# Side-chain swaps in a minibinder against a Sphingobium winged helix-turn-helix protein

The starting design was a 90-residue minibinder that laid three helices against a winged helix-turn-helix domain-containing protein from Sphingobium. All structures and binding outcomes described here were computed, and none was measured.

Target sequence: MPDLIGRAARLGCPLMIRDLPSAVRLDDLDSGHWRKGCDAAEPILLWQEADDARARTSAILSGADEVIGPWMDRDEALARLIRLSKRPGDRGRRMVLGDLDIDLIAHSARRGGRALGLLAREYELLLHLARHCGRVQSRQTLLQTIWRLGFDPGTNVVQVHISRLRAKLDRGFARPMLHTVRGAGYCLTVAG

Starting design: SKKKKAKELKEILTELEKLLEKQFKKVKKQIKDSDDDDDDDYNDQILKDMKKQLKKLKKAKKANPDDPKSQKKALQVIQVVFILLEMFYQ

Computed backbone of the complex, before any changes:
């Protein structure tokens, strides 16, 4: 799998960034496209293939929040990713919504003291919905944010992951937190 | 080196088809061997998506490897197949 991912990336297939926080926008520093549609609400993370400190400095001064690349020490890159994932609404190590407790460092969650056992994409999905608590998130938004797809794949990947998350999050609790809003999307609420 | 890129693309498509076919059979066997009826609808949705992408992989392999539109579509199919396979590699 990793070998195929690298080979596809060299042919122009977008990277699948499973280790990055879902609320972080990744773009290519050299493409110039990262400046288009800059949304002040989401951090901008740039991939820089060659270690060019001047280009990196210019990108940061132009609004990029972090730059990483293959030349960077792995622990340093991870530290920058963790720092970038800490937004004003995600202060510290934890996010708490009612009886839901999300650990932003360990990438895990508990509800009512029970560990949820989330897989990586289920955690990313939960975190995104929690950051937008009370607001309906469309299938298209989730595809773009969680899977970073610029097209509709014509699959049930969102529905399947929502179902897996709902089973782990709400099973055994009197008040469900994860709701399907028919025709519009999905929503996480504290009150049920 | 367009010839080299076209060959590499076709090799990637072929390898992904093999991986997806293997995983499709594995999931289909798991459904038959399971006594748990409650999750059948989601397994059916996964199998349907895999079958659809297998058809798209085969179509992409037959397309003109030098056509930029065909190359773009092939890369999109590759990306979707990676997303499906990701559900089984944890």
């Amino acid at each position: 799998m990793p070998d195929l991912i690298g080979r596809a990336a060299r042919l122009g297939c977008p990277l699948m960034i499973r280790d990055l926080p879902s609320a972080v926008r990744l773009d290519d520093l050299d493409s110039g496209h990262w400046r288009k549609g800059c949304d002040a609400a989401e951090p901008i993370l740039l991939w820089q293939e060659a270690d060019d400190a001047r280009a990196r400095t210019s990108a940061i001064l132009s609004g990029a929040d972090e730059v990483i690349g293959p030349w960077m020490d792995r622990d340093e890159a991870l530290a920058r990713l963790i720092r970038l994932s800490k937004r004003p609404g995600d202060r510290g190590r934890r996010m708490v919504l009612g009886d839901l407790d999300i650990d932003l460092i360990a990438h895990s969650a508990r509800r009512g003291g029970r560990a949820l056992g989330l897989l990586a994409r289920e955690y990313e999905l939960l975190l995104h919905l929690a950051r937008h608590c009370g607001r309906v998130q469309s299938r298209q938004t989730l595809l773009q944010t969680i899977w970073r797809l610029g097209f509709d794949p014509g699959t049930n990947v969102v529905q399947v992951h929502i179902s897996r998350l709902r089973a782990k999050l709400d099973r055994g609790f009197a008040r469900p937190m994860l709701h399907t809003v028919r025709g519009a999307g999905y929503c996480l609420t504290v009150a049920g | 080196s367009k010839k080299k890129k076209a060959k590499e693309l076709k090799e990637i498509l072929t390898e992904l088809e093999k991986l997806l076919e293997k995983q499709f059979k594995k999931v289909k066997k798991q459904i038959k061997d399971s006594d748990d009826d409650d999750d059948d609808d989601y397994n059916d949705q996964i199998l349907k998506d895999m079958k659809k992408q297998l058809k798209k992989l085969k179509k992409a392999k037959k397309a003109n490897p030098d056509d930029p539109k065909s190359q773009k579509k092939a890369l999109q199919v590759i990306q979707v197949v990676f997303i499906l396979l990701e559900m089984f590699y944890q």

Binder helix 1 ran along the target's N-terminal helix, at Leu4, Arg7 and Leu11. Helix 2 met the target between Gly154 and Ser163. Helix 3 spanned both regions and reached the target's Arg121. Each mutant was built on the best design so far, the current lead, and compared with it.

## Helices 1 and 2 along the target's helices

The first mutant had valine in place of Ile12, which rested against the target's Arg7. Predicted binding was about the same, and the swap was not kept. Valine touched the target's Leu4 and Leu11 as well as Arg7, suggesting that either branched side chain suited this surface.

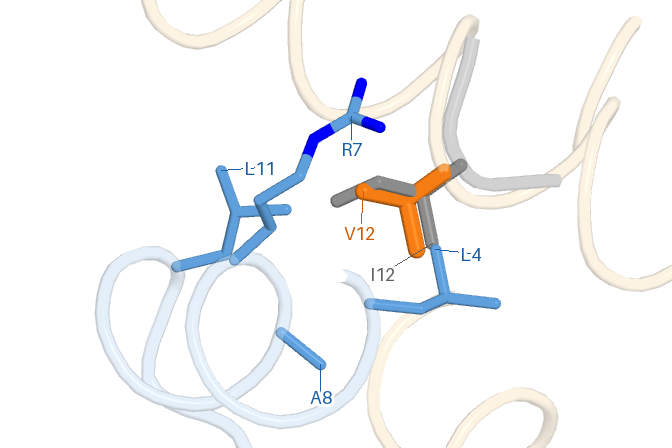
Valine (orange) in place of Ile12 (gray), with the target's Leu4, Arg7, Ala8 and Leu11 in blue. Each close-up shows one of several predicted models, with close polar atoms joined by dashes; the text counts only contacts that most of the models share.

Methionine was tried in place of Gln45, a neighbor of the target's Asn156. This mutant ranked higher and became the current lead. Methionine extended the contact to the target's Gln159 and Val160, and a nonpolar side chain probably suited the surface near that valine better than an amide.

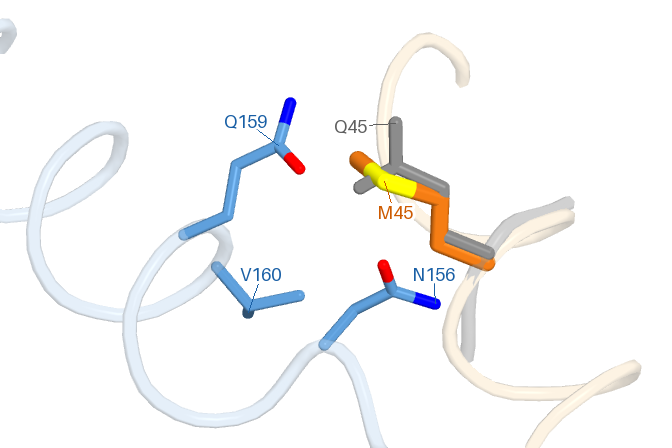
Methionine in place of Gln45, with target Asn156, Gln159 and Val160.

Next came valine in place of Ile46, which lay on the target's Val160. The ranking hardly moved, so isoleucine stayed. Valine kept the same hydrophobic contact, apparently without needing the extra carbon.

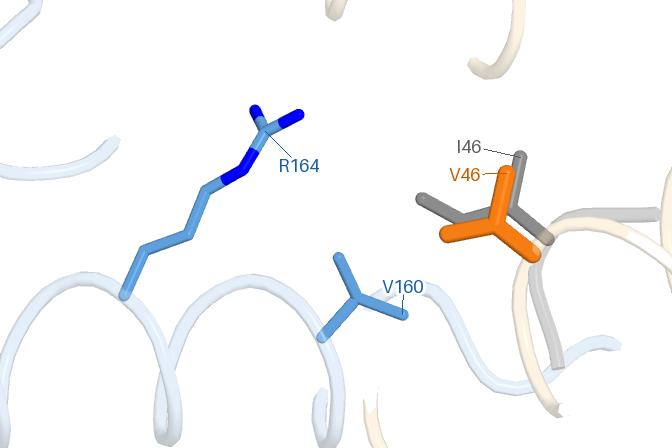
Valine in place of Ile46, with target Val160 and Arg164.

Glutamine in place of Glu15 altered a residue that, in the current lead, touched the target's Leu4 and formed a salt bridge with Arg7. No real change in affinity was predicted, and glutamate remained. Glutamine still met Leu4 and hydrogen-bonded to Arg7, which may have compensated for the missing charge.

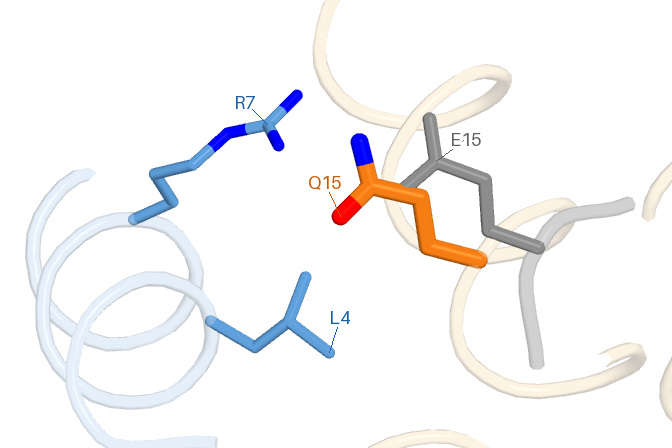
Glutamine in place of Glu15, with target Leu4 and Arg7.

Leucine was then put in place of Met45, which spanned the target's Asn156, Gln159 and Val160. The mutant ranked level with the current lead and was set aside. Leucine touched only Asn156, so methionine's advantage over glutamine may have owed more to nonpolar character than to reach.

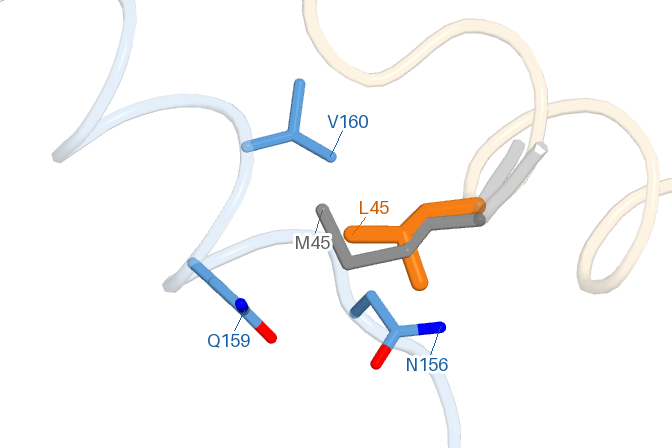
Leucine in place of Met45, with target Asn156, Gln159 and Val160.

## The N-terminal patch and the target's arginines

One mutant combined leucine in place of Ile12, arginine in place of Gln76, leucine in place of Phe82 and methionine in place of Glu86. On the target, Ile12 had touched Arg7, Gln76 had met Phe151, Phe82 had covered Met1, Leu4, Ile5 and Ala8, and Glu86 had paired with Arg121. Predicted binding was far weaker, and the mutant was discarded. No reliable bound arrangement emerged. Losing the aromatic ring or the salt bridge could have been responsible, but no single swap could be blamed.

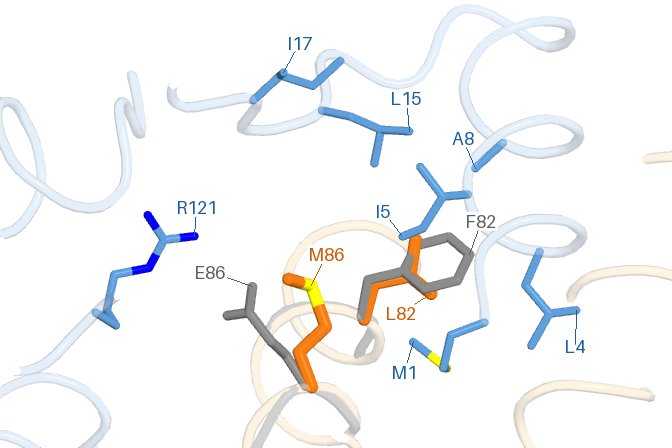
Methionine in place of Glu86 and leucine in place of Phe82, with target residues including Met1, Leu4, Ile5, Ala8 and Arg121.

Aspartate in place of Ile46 changed the side chain lying on the target's Val160. The swap was expected to reduce affinity sharply and was rejected. Aspartate formed a salt bridge with the target's Arg164 but left Val160, and the ion pair apparently could not replace the hydrophobic contact.

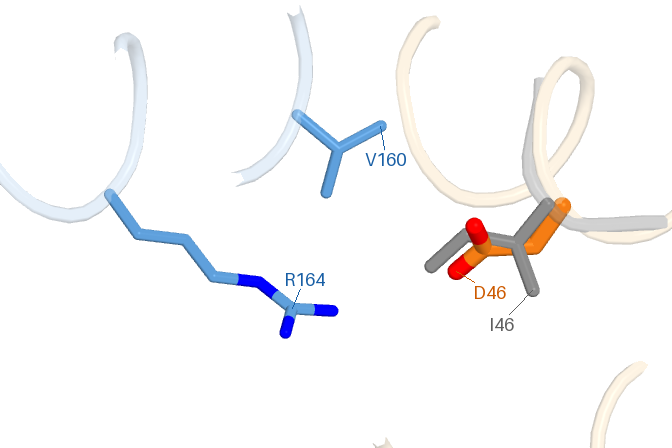
Aspartate in place of Ile46, with target Val160 and Arg164.

Another mutant carried glutamine in place of Met87, which leaned on the target's His161 and Arg164. It was predicted to bind about equally well, and methionine was retained. Glutamine hydrogen-bonded to Arg164, perhaps an even trade for the packing it gave up.

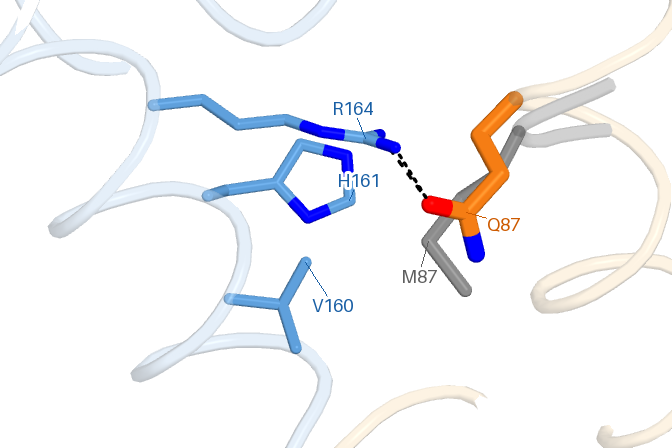
Glutamine in place of Met87, with target Val160, His161 and Arg164.

Serine was tested in place of Leu9, a partner of the target's Leu11. Predicted binding scarcely changed, and the current lead stood. Serine made no lasting contact with the target, implying that this leucine pairing contributed little.

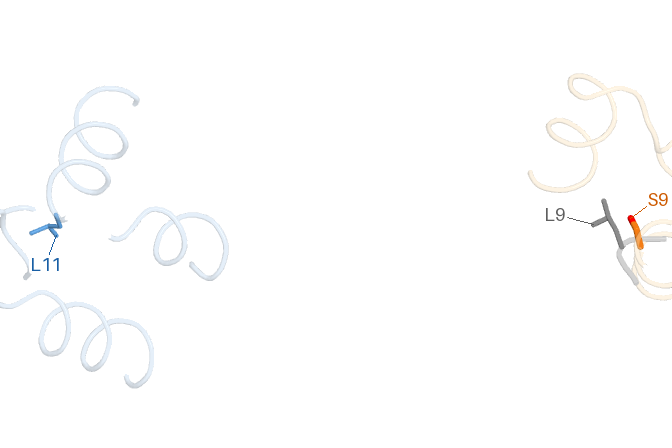
Serine in place of Leu9, with target Leu11.

## Along helix 3

Valine in place of Gln76 changed a side chain that lay against the target's Phe151. This mutant ranked lower and was dropped. Valine still touched the ring, so the contacts did not explain the result. A short, β-branched residue may have suited the helix less well than a long, flexible one.

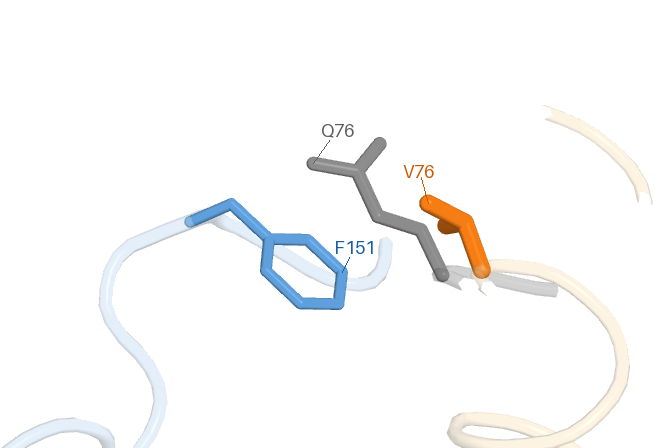
Valine in place of Gln76, with target Phe151.

The next swap put glutamine in place of Leu85, which sat on the target's Met1. It was expected to hurt binding, and leucine stayed. Glutamine also reached Met1, but its polar amide was probably a poorer match for that nonpolar side chain.

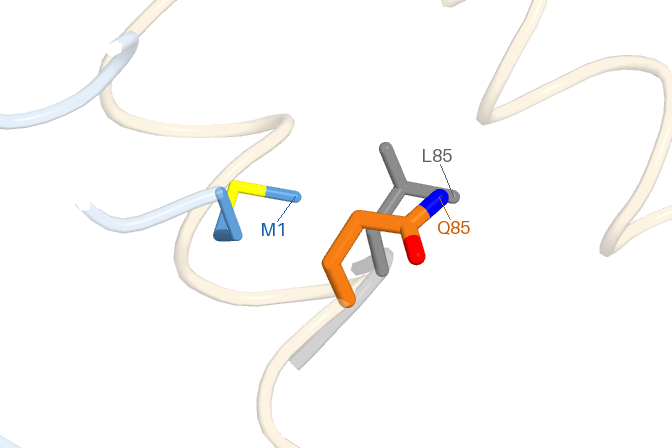
Glutamine in place of Leu85, with target Met1.

Arginine in place of Glu86 reversed the charge of the residue paired with the target's Arg121. The mutant was predicted to bind much worse and was not kept. The new arginine lay close to Arg121, so repulsion had probably replaced the attraction of the salt bridge.

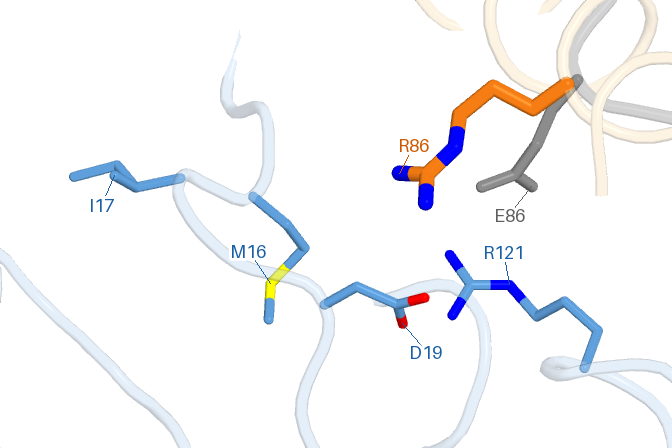
Arginine in place of Glu86, with target Met16, Ile17, Asp19 and Arg121.

## Positions across the three helices

A further mutant combined valine in place of Ile12, tyrosine in place of Phe24, glutamine in place of Lys48 and arginine in place of Gln76. Ile12 had touched the target's Arg7 and Gln76 its Phe151, while the other two had no stable contact with it. Predicted binding was stronger, and the mutant became the current lead with all four swaps.

Val12 met the target's Leu4, Arg7 and Leu11, Tyr24 stayed clear, Gln48 grazed its Asn156, and Arg76 lay on its Phe151. The binder's Ile78 also gained contact with the target's Cys13, and the binder's Gln79 hydrogen-bonded to the backbone of Pro14. Arginine can pack favorably on aromatic rings, but no swap could be credited individually, and Val12 alone had been neutral.

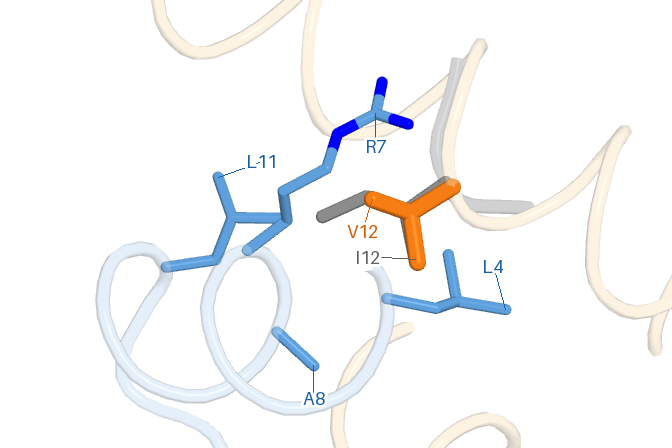
Valine in place of Ile12, with target Leu4, Arg7, Ala8 and Leu11.

Isoleucine was tried in place of Leu16, which touched the target's Leu4. The ranking was essentially unchanged, and leucine remained. Isoleucine kept that contact, as might be expected of a similarly sized hydrophobic residue, although the binder's Ile78 lost touch with the target's Cys13.

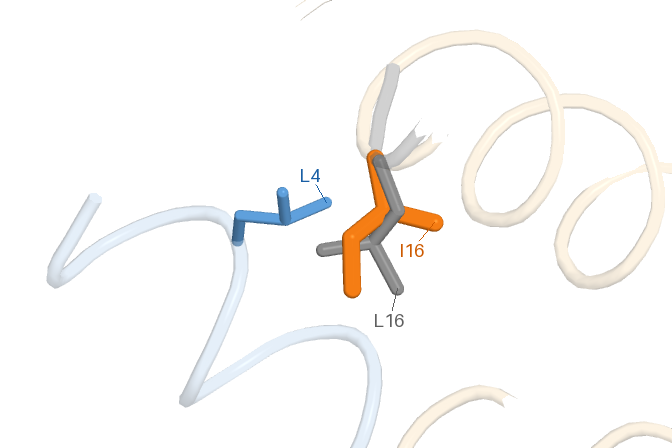
Isoleucine in place of Leu16, with target Leu4.

## Helix 2 beside Pro153, Thr155 and Val160 of the target

Glutamate in place of Gln53 added a charge to a residue that only brushed the target's Pro153 and Thr155. The swap was expected neither to help nor to hurt, and was not adopted. Glutamate made the same faint contacts, with no evident partner for its charge, while the binder's Gln79 lost its hydrogen bond to the target's Pro14.

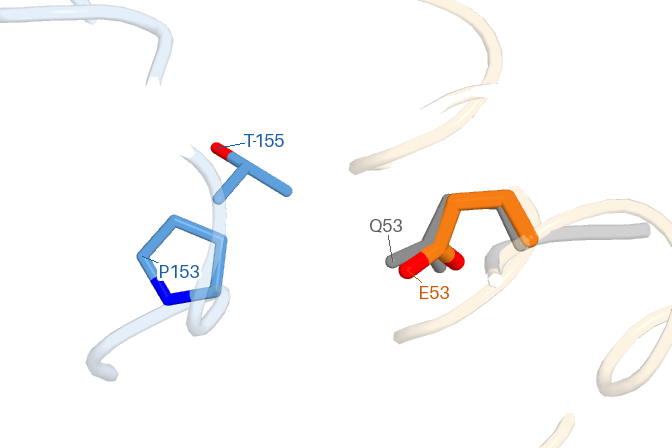
Glutamate in place of Gln53, with target Pro153 and Thr155.

Valine was also put in place of Gln53, at the same margin beside the target's Pro153 and Thr155. This swap was expected to enhance affinity, and the mutant became the current lead. Valine merely grazed Thr155, and the binder's Val12 lost contact with the target's Leu4, so the contacts offered no explanation for the gain.

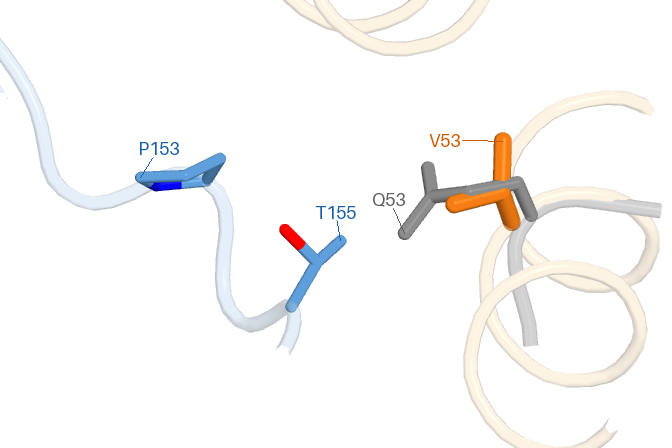
Valine in place of Gln53, with target Pro153 and Thr155.

Phenylalanine in place of Ile46 enlarged the residue resting on the target's Val160. The mutant ranked lower, and isoleucine was retained. The ring found no consistent contact with the target, probably being too bulky for a site that accepted isoleucine and valine.

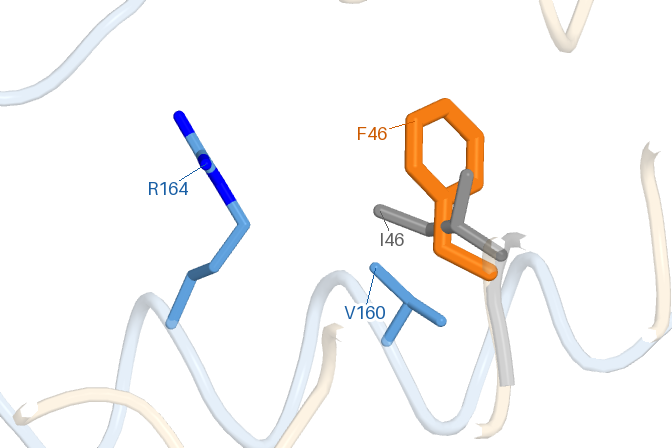
Phenylalanine in place of Ile46, with target Val160 and Arg164.

## The resulting interface

The best design carried Val12, Tyr24, Met45, Gln48, Val53 and Arg76. It ranked far higher than the starting design, and its interface was predicted with confidence.

Final design: SKKKKAKELKEVLTELEKLLEKQYKKVKKQIKDSDDDDDDDYNDMILQDMKKVLKKLKKAKKANPDDPKSQKKALRVIQVVFILLEMFYQ

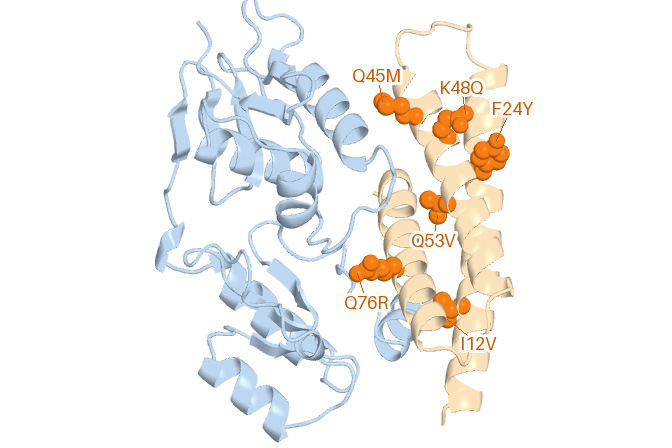
The final complex, with the target in pale blue, the binder in pale orange and the side chains that differ from the start as orange spheres.

The predictions favored an acidic residue at binder position 86, facing the target's Arg121, and a compact, branched hydrophobic residue at 46, on the target's Val160. They also favored methionine or leucine at 45, beside the target's Asn156, and leucine at 85, against its Met1. A long side chain, glutamine or arginine, suited position 76 at the target's Phe151. Valine was preferred at 53 for unclear reasons, while positions 9, 12, 15, 16 and 87 tolerated the single swaps tried.

Other contacts persisted without being tested individually. The binder's Phe82 covered the target's N-terminal hydrophobic patch, its Ile83 met the target's Trp147, Leu149 and Val157, and its Asp49 hydrogen-bonded to the target's Asn156. Keeping these would be the cautious choice. The predictions argued most strongly against a positive charge at binder position 86 or aspartate at 46, and also against an aromatic ring at 46, valine at 76 and a polar amide at 85.